User: What is the target, and where does the binder sit on it?

Reply: It is a ribosomal L7Ae/L30e/S12e/Gadd45 family protein from Oscillospiraceae, possibly a single domain. The site spans two helical stretches, neighbouring strands and a loop.

User: Here is the target: MNYREKFFNLFTMCAKSGSLAKGFDVSKESVTGGKAACVMVTSDVSPKTLKETAFMCKSHGEVPLVELPFTMEDIGNSIGRKAGVMAVCDAGFARKLREYAEQAREENNV

And the starting nanobody: QVQLVESGGGLVQVGGSLRLSCVVSGSDISSGFNGWYRQAPGKRREMVADIVGSSITFYAGSVKGRFTISRDNAKKTSYLQMNNVKPEDTGVYYCRLNVFKDYWGQGTQVTVSS

Co-folded model of the target and the binder:
């Protein structure tokens, strides 16, 4: 099982457990409320969205920002809803999802 | 297992330039916050520059326009280009990676002489 498959298997478990905030506004609430362990952005978010998300994370406790090598379409295929910005509200999920995303990026030489 | 190793420090004349490097092992540097901090004798360690994502940067007001943070993700290396240095830039410069936990390098001394 490659790291893309490992990522999406864990990602769907994270979503089903209620530990995934989907969309910019809900993710911001999770960050400002101290619930977010990391914020994830898809590869196809606009530069404006990336900048706003980075400032949000910096301003509220330096929550880690993870740029995924996956698109909004990939997210939608996995959990039935497209999202460009997400917050992971469980530290265990956040750490592993980041590790799998890094490994998936390195496998594709991207 | 994460290690950060700074290099490039030394003596530099007022108005001169210096480039610091930080090689990171054991972690990707594109997640979280990768940056540079400095500490002068008798002072608190302060943020100099941070980078998050592919291009989003933050600078201390005292270095804005003079210092530039950059990185090469493939080489897992962060850089701080220091231009037009001033005596108040003297201190130990530390590389930082904050991804779920703070990681720090050993520091590299920068001394600005007149």
């Amino acid at each position: 099982m490659n790291y893309r498959e490992k990522f999406f298997n864990l990602f769907t478990m994270c979503a089903k457990s209620g530990s995934l905030a989907k969309g910019f506004d809900v993710s911001k609430e999770s960050v400002t409320g101290g619930k977010a362990a990391c914020v994830m952005v898809t590869s196809d978010v606009s530069p404006k969205t990336l900048k706003e998300t980075a400032f949000m994370c910096k301003s509220h406790g330096e929550v880690p920002l993870v740029e995924l090598p996956f698109t909004m379409e990939d997210i939608g295929n996995s959990i039935g809803r497209k999202a460009g910005v997400m917050a992971v509200c469980d530290a265990g999920f956040a750490r592993k999802l980041r590790e799998y995303a890094e490994q998936a990026r390195e496998e594709n030489n991207v | 297992q994460v290690q950060l190793v700074e290099s490039g420090g030394g003596l530099v004349q007022v108005g001169g330039s210096l480039r610091l490097s930080c090689v990171v092992s054991g972690s990707d540097i594109s997640s979280g916050f990768n940056g540079w901090y400095r500490q002068a004798p008798g002072k608190r360690r302060e943020m100099v520059a941070d980078i998050v994502g592919s291009s989003i940067t933050f600078y201390a007001g005292s270095v804005k326009g003079r210092f530039t943070i950059s990185r090469d993700n493939a080489k897992k290396t962060s850089y701080l280009q220091m231009n037009n240095v001033k005596p108040e830039d003297t201190g130990v410069y530390y590389c930082r990676l904050n991804v779920f936990k703070d990681y720090w390098g050993q520091g590299t001394q920068v001394t600005v002489s007149s």

Reply: Numbering runs sequentially along each chain, without an antibody scheme. The structures and binding effects are all computed, so they are plausible estimates rather than measurements. Every mutation is in the binder and is compared with the template, the best design so far.

User: Does S31E, in CDR1, make the binder less sticky?

Reply: Yes, it is predicted to be far less sticky, so the starting design remains the template. S31 hydrogen-bonds to target R98, whereas the mutant has no reliable placement. Glutamate might seem a natural partner for arginine, but it may be too long here, or repelled by target E102.

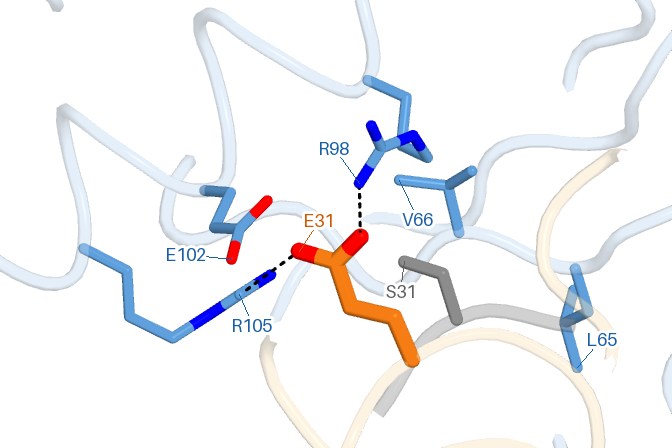
S31E near target L65, R98 and E102, with the old side chain gray, the new one orange and target residues blue. Only one of the repeated predictions is pictured each time, with dashes for its possible hydrogen bonds; only those that persist from model to model count as bonds in the text.

User: Does N98K, in CDR3, leave binding better or worse?

Reply: Better, in the prediction, and it joins the template. Asparagine only grazes target E62, while lysine hydrogen-bonds to that residue's backbone. Its longer reach and positive charge plausibly suit this acidic loop, even though binder S31 loses its bond to target R98.

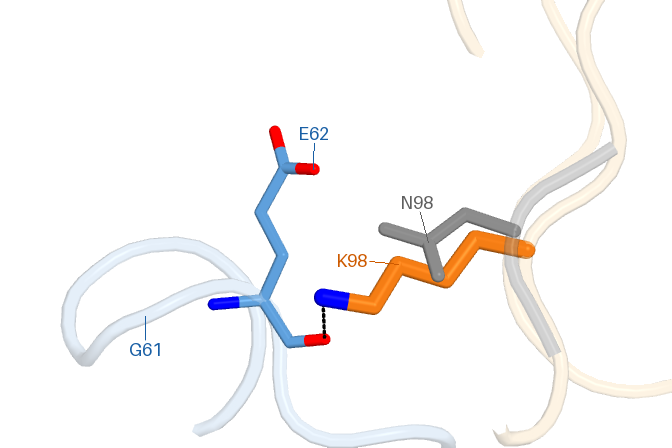
N98K beside target G61 and E62.

User: Is binding preserved with F100Q, also in CDR3?

Reply: No, predicted binding falls sharply, and F100 stays. Its ring lies against target P64, A94, R95 and R98, where arginine's hydrocarbon stem offers nonpolar surface too. Glutamine may replace that contact poorly, but the mutant's position is too uncertain to say.

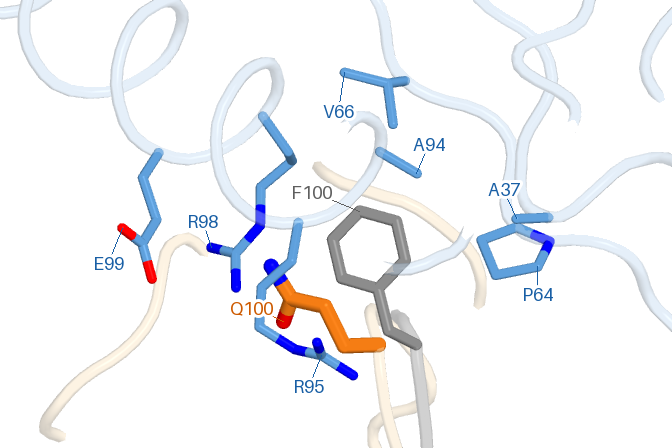
F100Q laid onto the template's pose, near target P64, A94, R95 and R98.

User: Will D28N, in CDR1, let the binder engage more strongly?

Reply: Yes, it is expected to, and N28 is carried forward. Aspartate forms a salt bridge with target R105 but sits close to the like-charged target E102. Asparagine gives up the bridge and hydrogen-bonds to E102, while binder S31 settles against target R98. Relieving the repulsion probably outweighs the lost bridge.

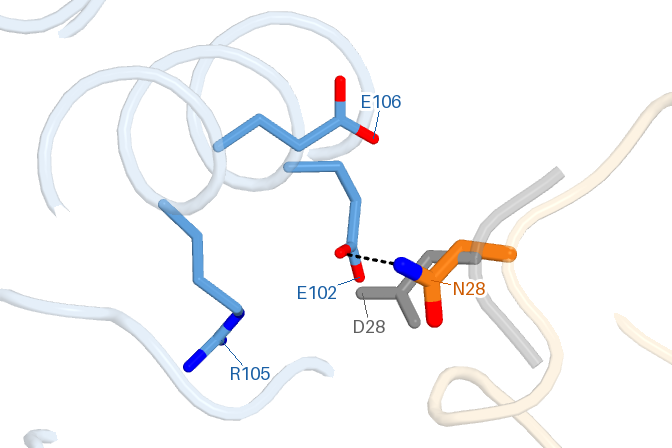
D28N among target E102, R105 and E106.

User: Does F100E make the binder less sticky?

Reply: No, it is modelled as about equally sticky, so the template stands. Glutamate loses the ring's contact with target P64 and A94, but still lies along R95 and R98 and forms a salt bridge with the latter. Binder N28 and S30 also gain hydrogen bonds to target E106 and R105. These gains may offset the lost packing, with a charge pairing that glutamine cannot offer.

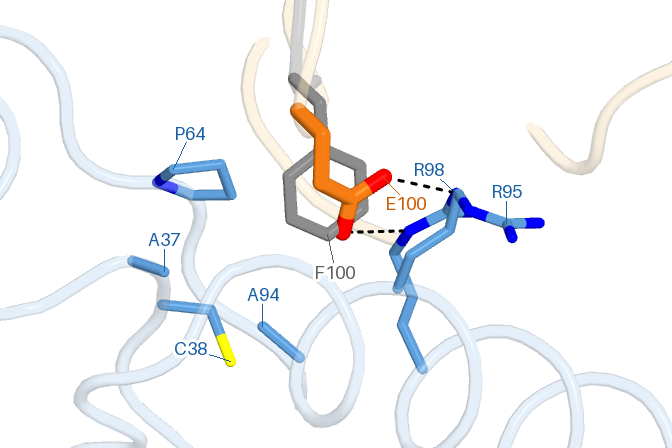
F100E near target P64, A94, R95 and R98.

User: Is F100Y better or worse than the template?

Reply: Far worse, as computed, so it is dropped. Tyrosine keeps the ring contacts and adds a hydrogen bond to the backbone of target A94. However, the binder shifts and its S31 no longer rests against target R98. Making room for the hydroxyl may disturb the wider fit.

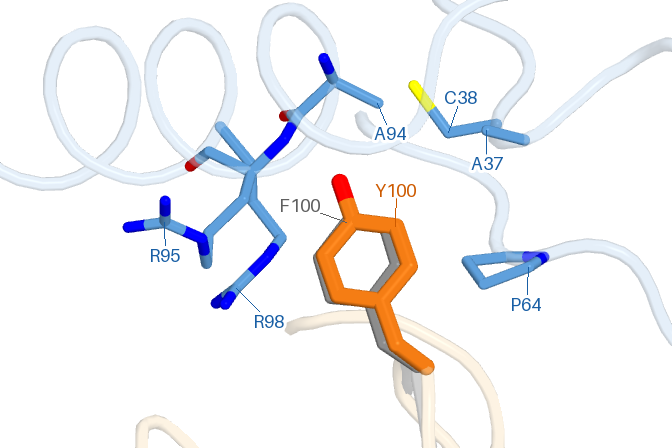
F100Y beside target P64, A94, R95 and R98.

User: Does binding hold up with F33L, in CDR1?

Reply: Yes, predicted binding is essentially preserved, and the template is unchanged. Phenylalanine touches target C57, K58, E62 and V63, while leucine reaches only E62. Elsewhere, binder N28 gains a bond to target E106 and binder S31 loses contact with target R98. The phenyl ring's packing apparently adds little.

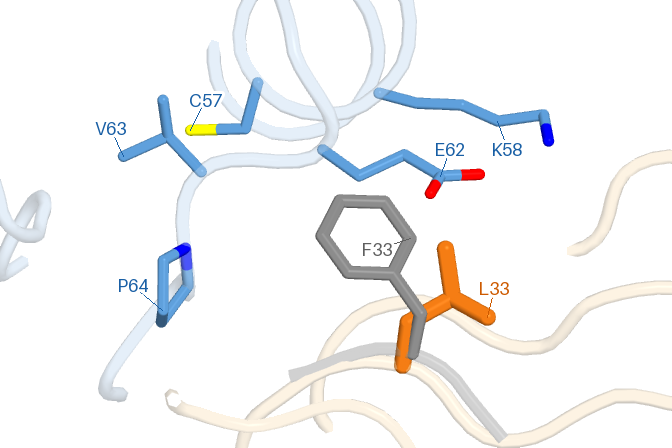
F33L near target C57, K58, E62 and V63.

User: Will F33H give stronger engagement?

Reply: Yes, much stronger in the prediction, and H33 enters the template. Histidine still nestles against target C57, K58 and E62, and adds hydrogen bonds to the backbone of E62 and V63. Its ring nitrogens can pair with exposed backbone groups, which phenylalanine and leucine side chains cannot do.

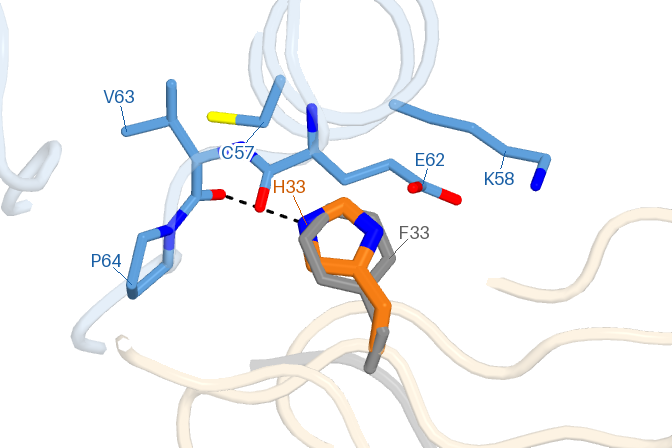
F33H against target C57, K58, E62 and V63.

User: Is the binder less sticky with S54G, in CDR2?

Reply: Yes, it is expected to be less sticky, so serine stays. S54 bonds to target E67 through both backbone and hydroxyl, and glycine keeps only the backbone link. Binder S55 gains a backbone bond to E67, but binder N28 and S30 lose their bonds to target E102. The missing hydroxyl is a likely cause.

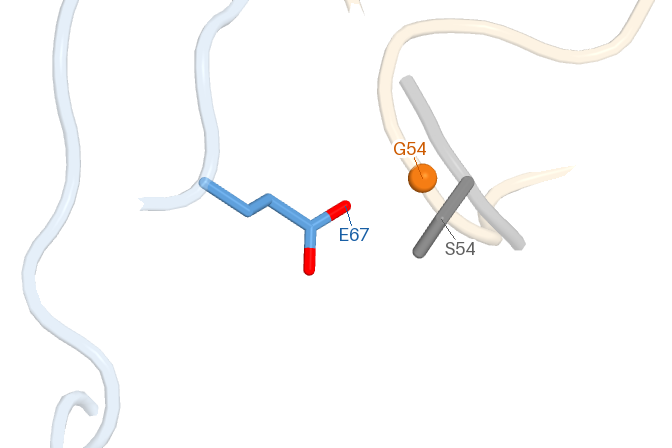
S54G beside target E67.

User: Does V52L, also in CDR2, leave binding better or worse?

Reply: Much worse, by prediction, and valine is kept. It fits against target A54, K58 and L65, whereas leucine loses K58. Binder R96 ends up near that like-charged lysine, and binder N28 loses its bond to target E102. The longer side chain may be too bulky for the space.

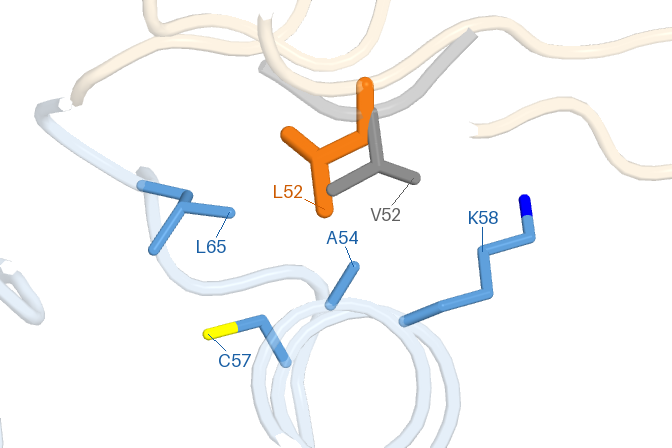
V52L among target A54, K58 and L65.

User: Is binding preserved with F100Y now that the template carries H33?

Reply: No, computed binding again drops steeply, and F100 remains. Tyrosine again bonds to the backbone of target A94, and binder K98 gains a bond to the backbone of target G61. But binder N28 and S30 lose their bonds to target E102, and N28 its bond to target R98. A local gain seems to cost CDR1 its hold.

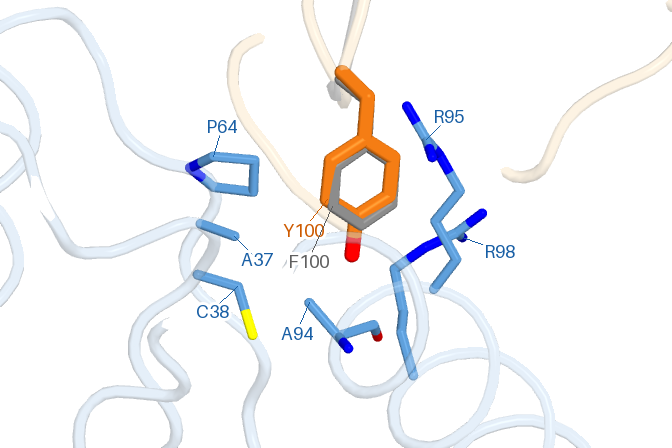
F100Y in the H33 template, near target P64, A94, R95 and R98.

User: Will S55D, in CDR2, make the binder engage more strongly?

Reply: No, far less strongly in the model, so it is discarded. Serine only brushes target L50, and aspartate finds no lasting partner. Binder K98 gains the bond to target G61, while binder N28 loses some contact with target R98 and E102. The local contacts do not explain so large a drop.

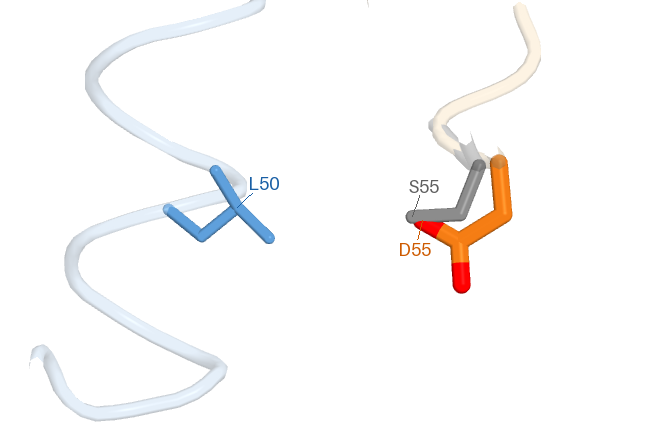
S55D near target L50.

User: Does F58H, in CDR2, reduce stickiness?

Reply: Yes, predicted stickiness is greatly reduced, and phenylalanine stays. Binder F58 rests against target F55 and K58, while histidine keeps only K58. A smaller, more polar ring is probably a poor partner for the target's aromatic side chain.

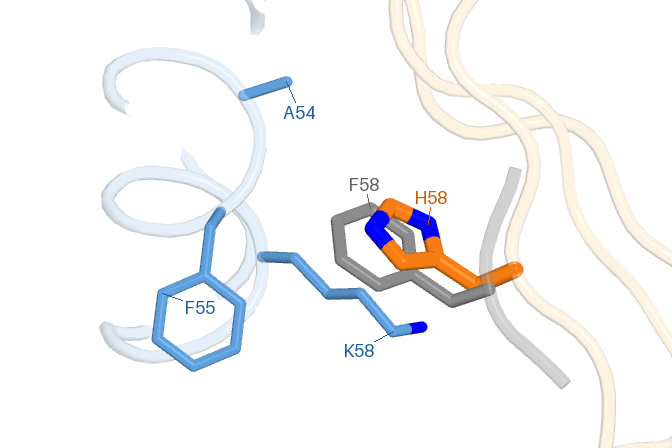
F58H beside target F55 and K58.

User: Is S54A better or worse?

Reply: Worse, as modelled, so the template keeps S54. Like glycine, alanine retains the backbone bond to target E67 and loses the side-chain one. Binder F58 gains contact with target A54, and binder S30 loses its bond to target E102. Since a methyl group does not rescue the position, the hydroxyl seems to matter.

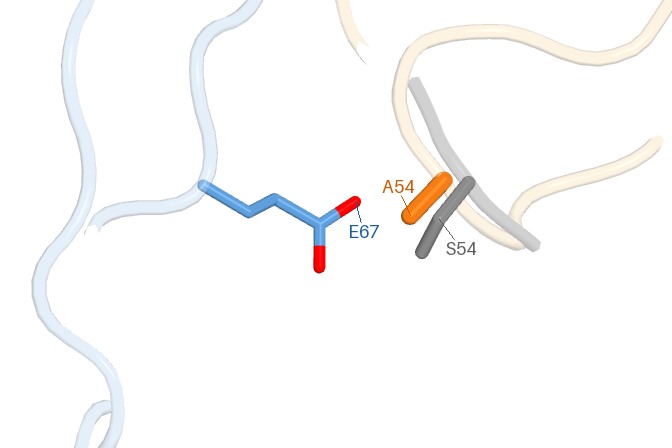
S54A next to target E67.

User: Is binding preserved with H33M?

Reply: No, it is predicted to be much reduced, and histidine stays. Methionine still touches target C57, K58 and E62 but loses the bonds to the E62 and V63 backbone. Binder R96 nears target K58, binder N28 loses its bond to target E102, and binder V99 leaves target P64. Filling the space is apparently not enough.

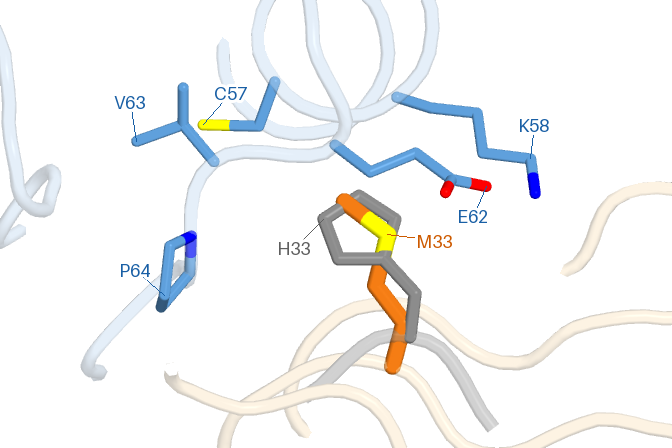
H33M near target C57, K58, E62 and V63.

User: Will N28H strengthen engagement?

Reply: No, it should bind about as strongly, by prediction, so N28 is retained. Histidine gives up the hydrogen bonds to target R98 and E102 and merely skims R98, while binder Y37 gains a bond to target E62. This suggests that avoiding negative charge at position 28 matters more than asparagine's particular bonds.

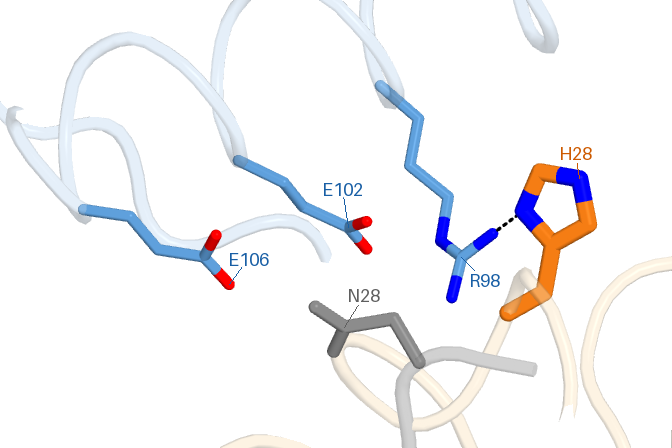
N28H near target R98, E102 and E106.

User: Is the binder less sticky with H33W?

Reply: Yes, less sticky in the computation, so H33 remains. Tryptophan keeps the packing and the bonds to the backbone of target E62 and V63, which may be why it suffers less than methionine. Binder Y37, F58 and K98 gain contacts, but binder N28 and S30 lose some with target R98 and E102. The larger ring may displace the rest of CDR1.

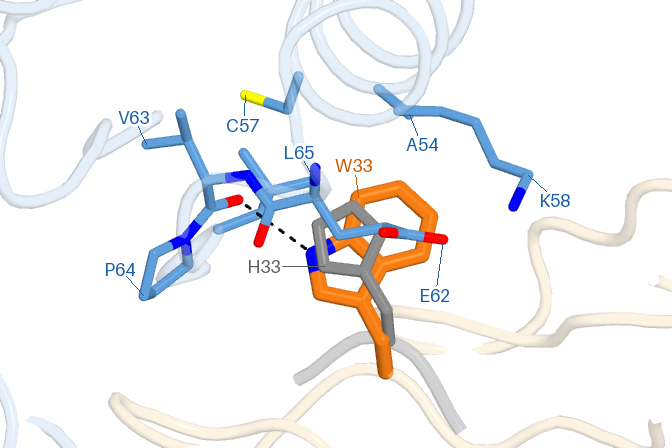
H33W among target C57, K58, E62 and V63.

User: Does V99Y, in CDR3, leave binding better or worse?

Reply: Far worse, as predicted, and valine stays. V99 sits against target P64 and R98, which tyrosine hardly reaches. Binder Y37 gains a bond to target E62, but binder N28 and S31 lose their bonds to target R98, and N28 its bond to target E102. The large ring probably cannot fit where valine does.

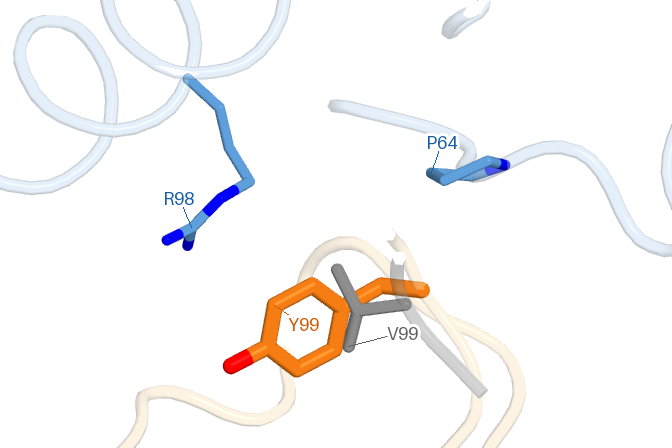
V99Y beside target P64 and R98.

User: Which design is best overall?

Reply: D28N+F33H+N98K, which has a confidently modelled interface and is predicted to bind far better than the start: QVQLVESGGGLVQVGGSLRLSCVVSGSNISSGHNGWYRQAPGKRREMVADIVGSSITFYAGSVKGRFTISRDNAKKTSYLQMNNVKPEDTGVYYCRLKVFKDYWGQGTQVTVSS

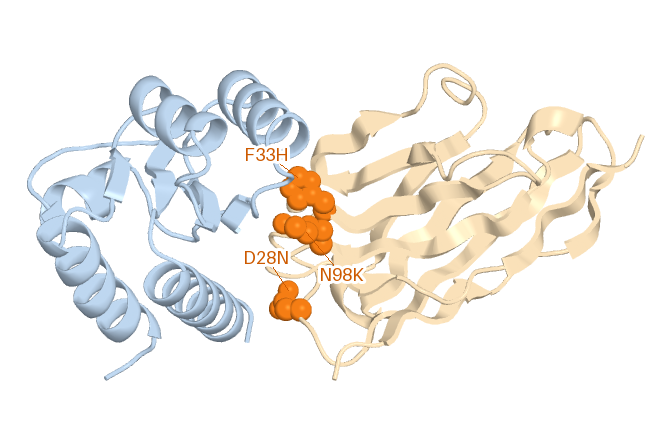
The final complex, with the target pale blue, the binder pale orange and side chains that differ from the start as orange spheres.

User: So what does this target want from a binder?

Reply: At the target's E62–V63 loop, the predictions favor hydrogen bonds to the backbone, from a compact histidine at binder position 33 and a lysine at 98. Near target R98 and E102, they favor a small serine at 31 and an uncharged residue at 28.

In CDR2, they favor valine at 52 against target A54 and L65, a hydroxyl at 54 for target E67, and phenylalanine at 58 against target F55. In CDR3, they favor valine at 99 and phenylalanine at 100 over target P64 and R98, although glutamate at 100 does about as well in an earlier template. Binder D50 and R96 form salt bridges with target K58 and E62, but their importance is untested.

The predictions argue against acidic residues at binder positions 28, 31 and 55, extra bulk at 52 and 99, methionine or tryptophan in place of H33, histidine at 58, and glutamine or tyrosine at 100. A new hydrogen bond can come with a net loss, and many of the mutants predicted to be weaker also loosen CDR1's hold on target R98 and E102.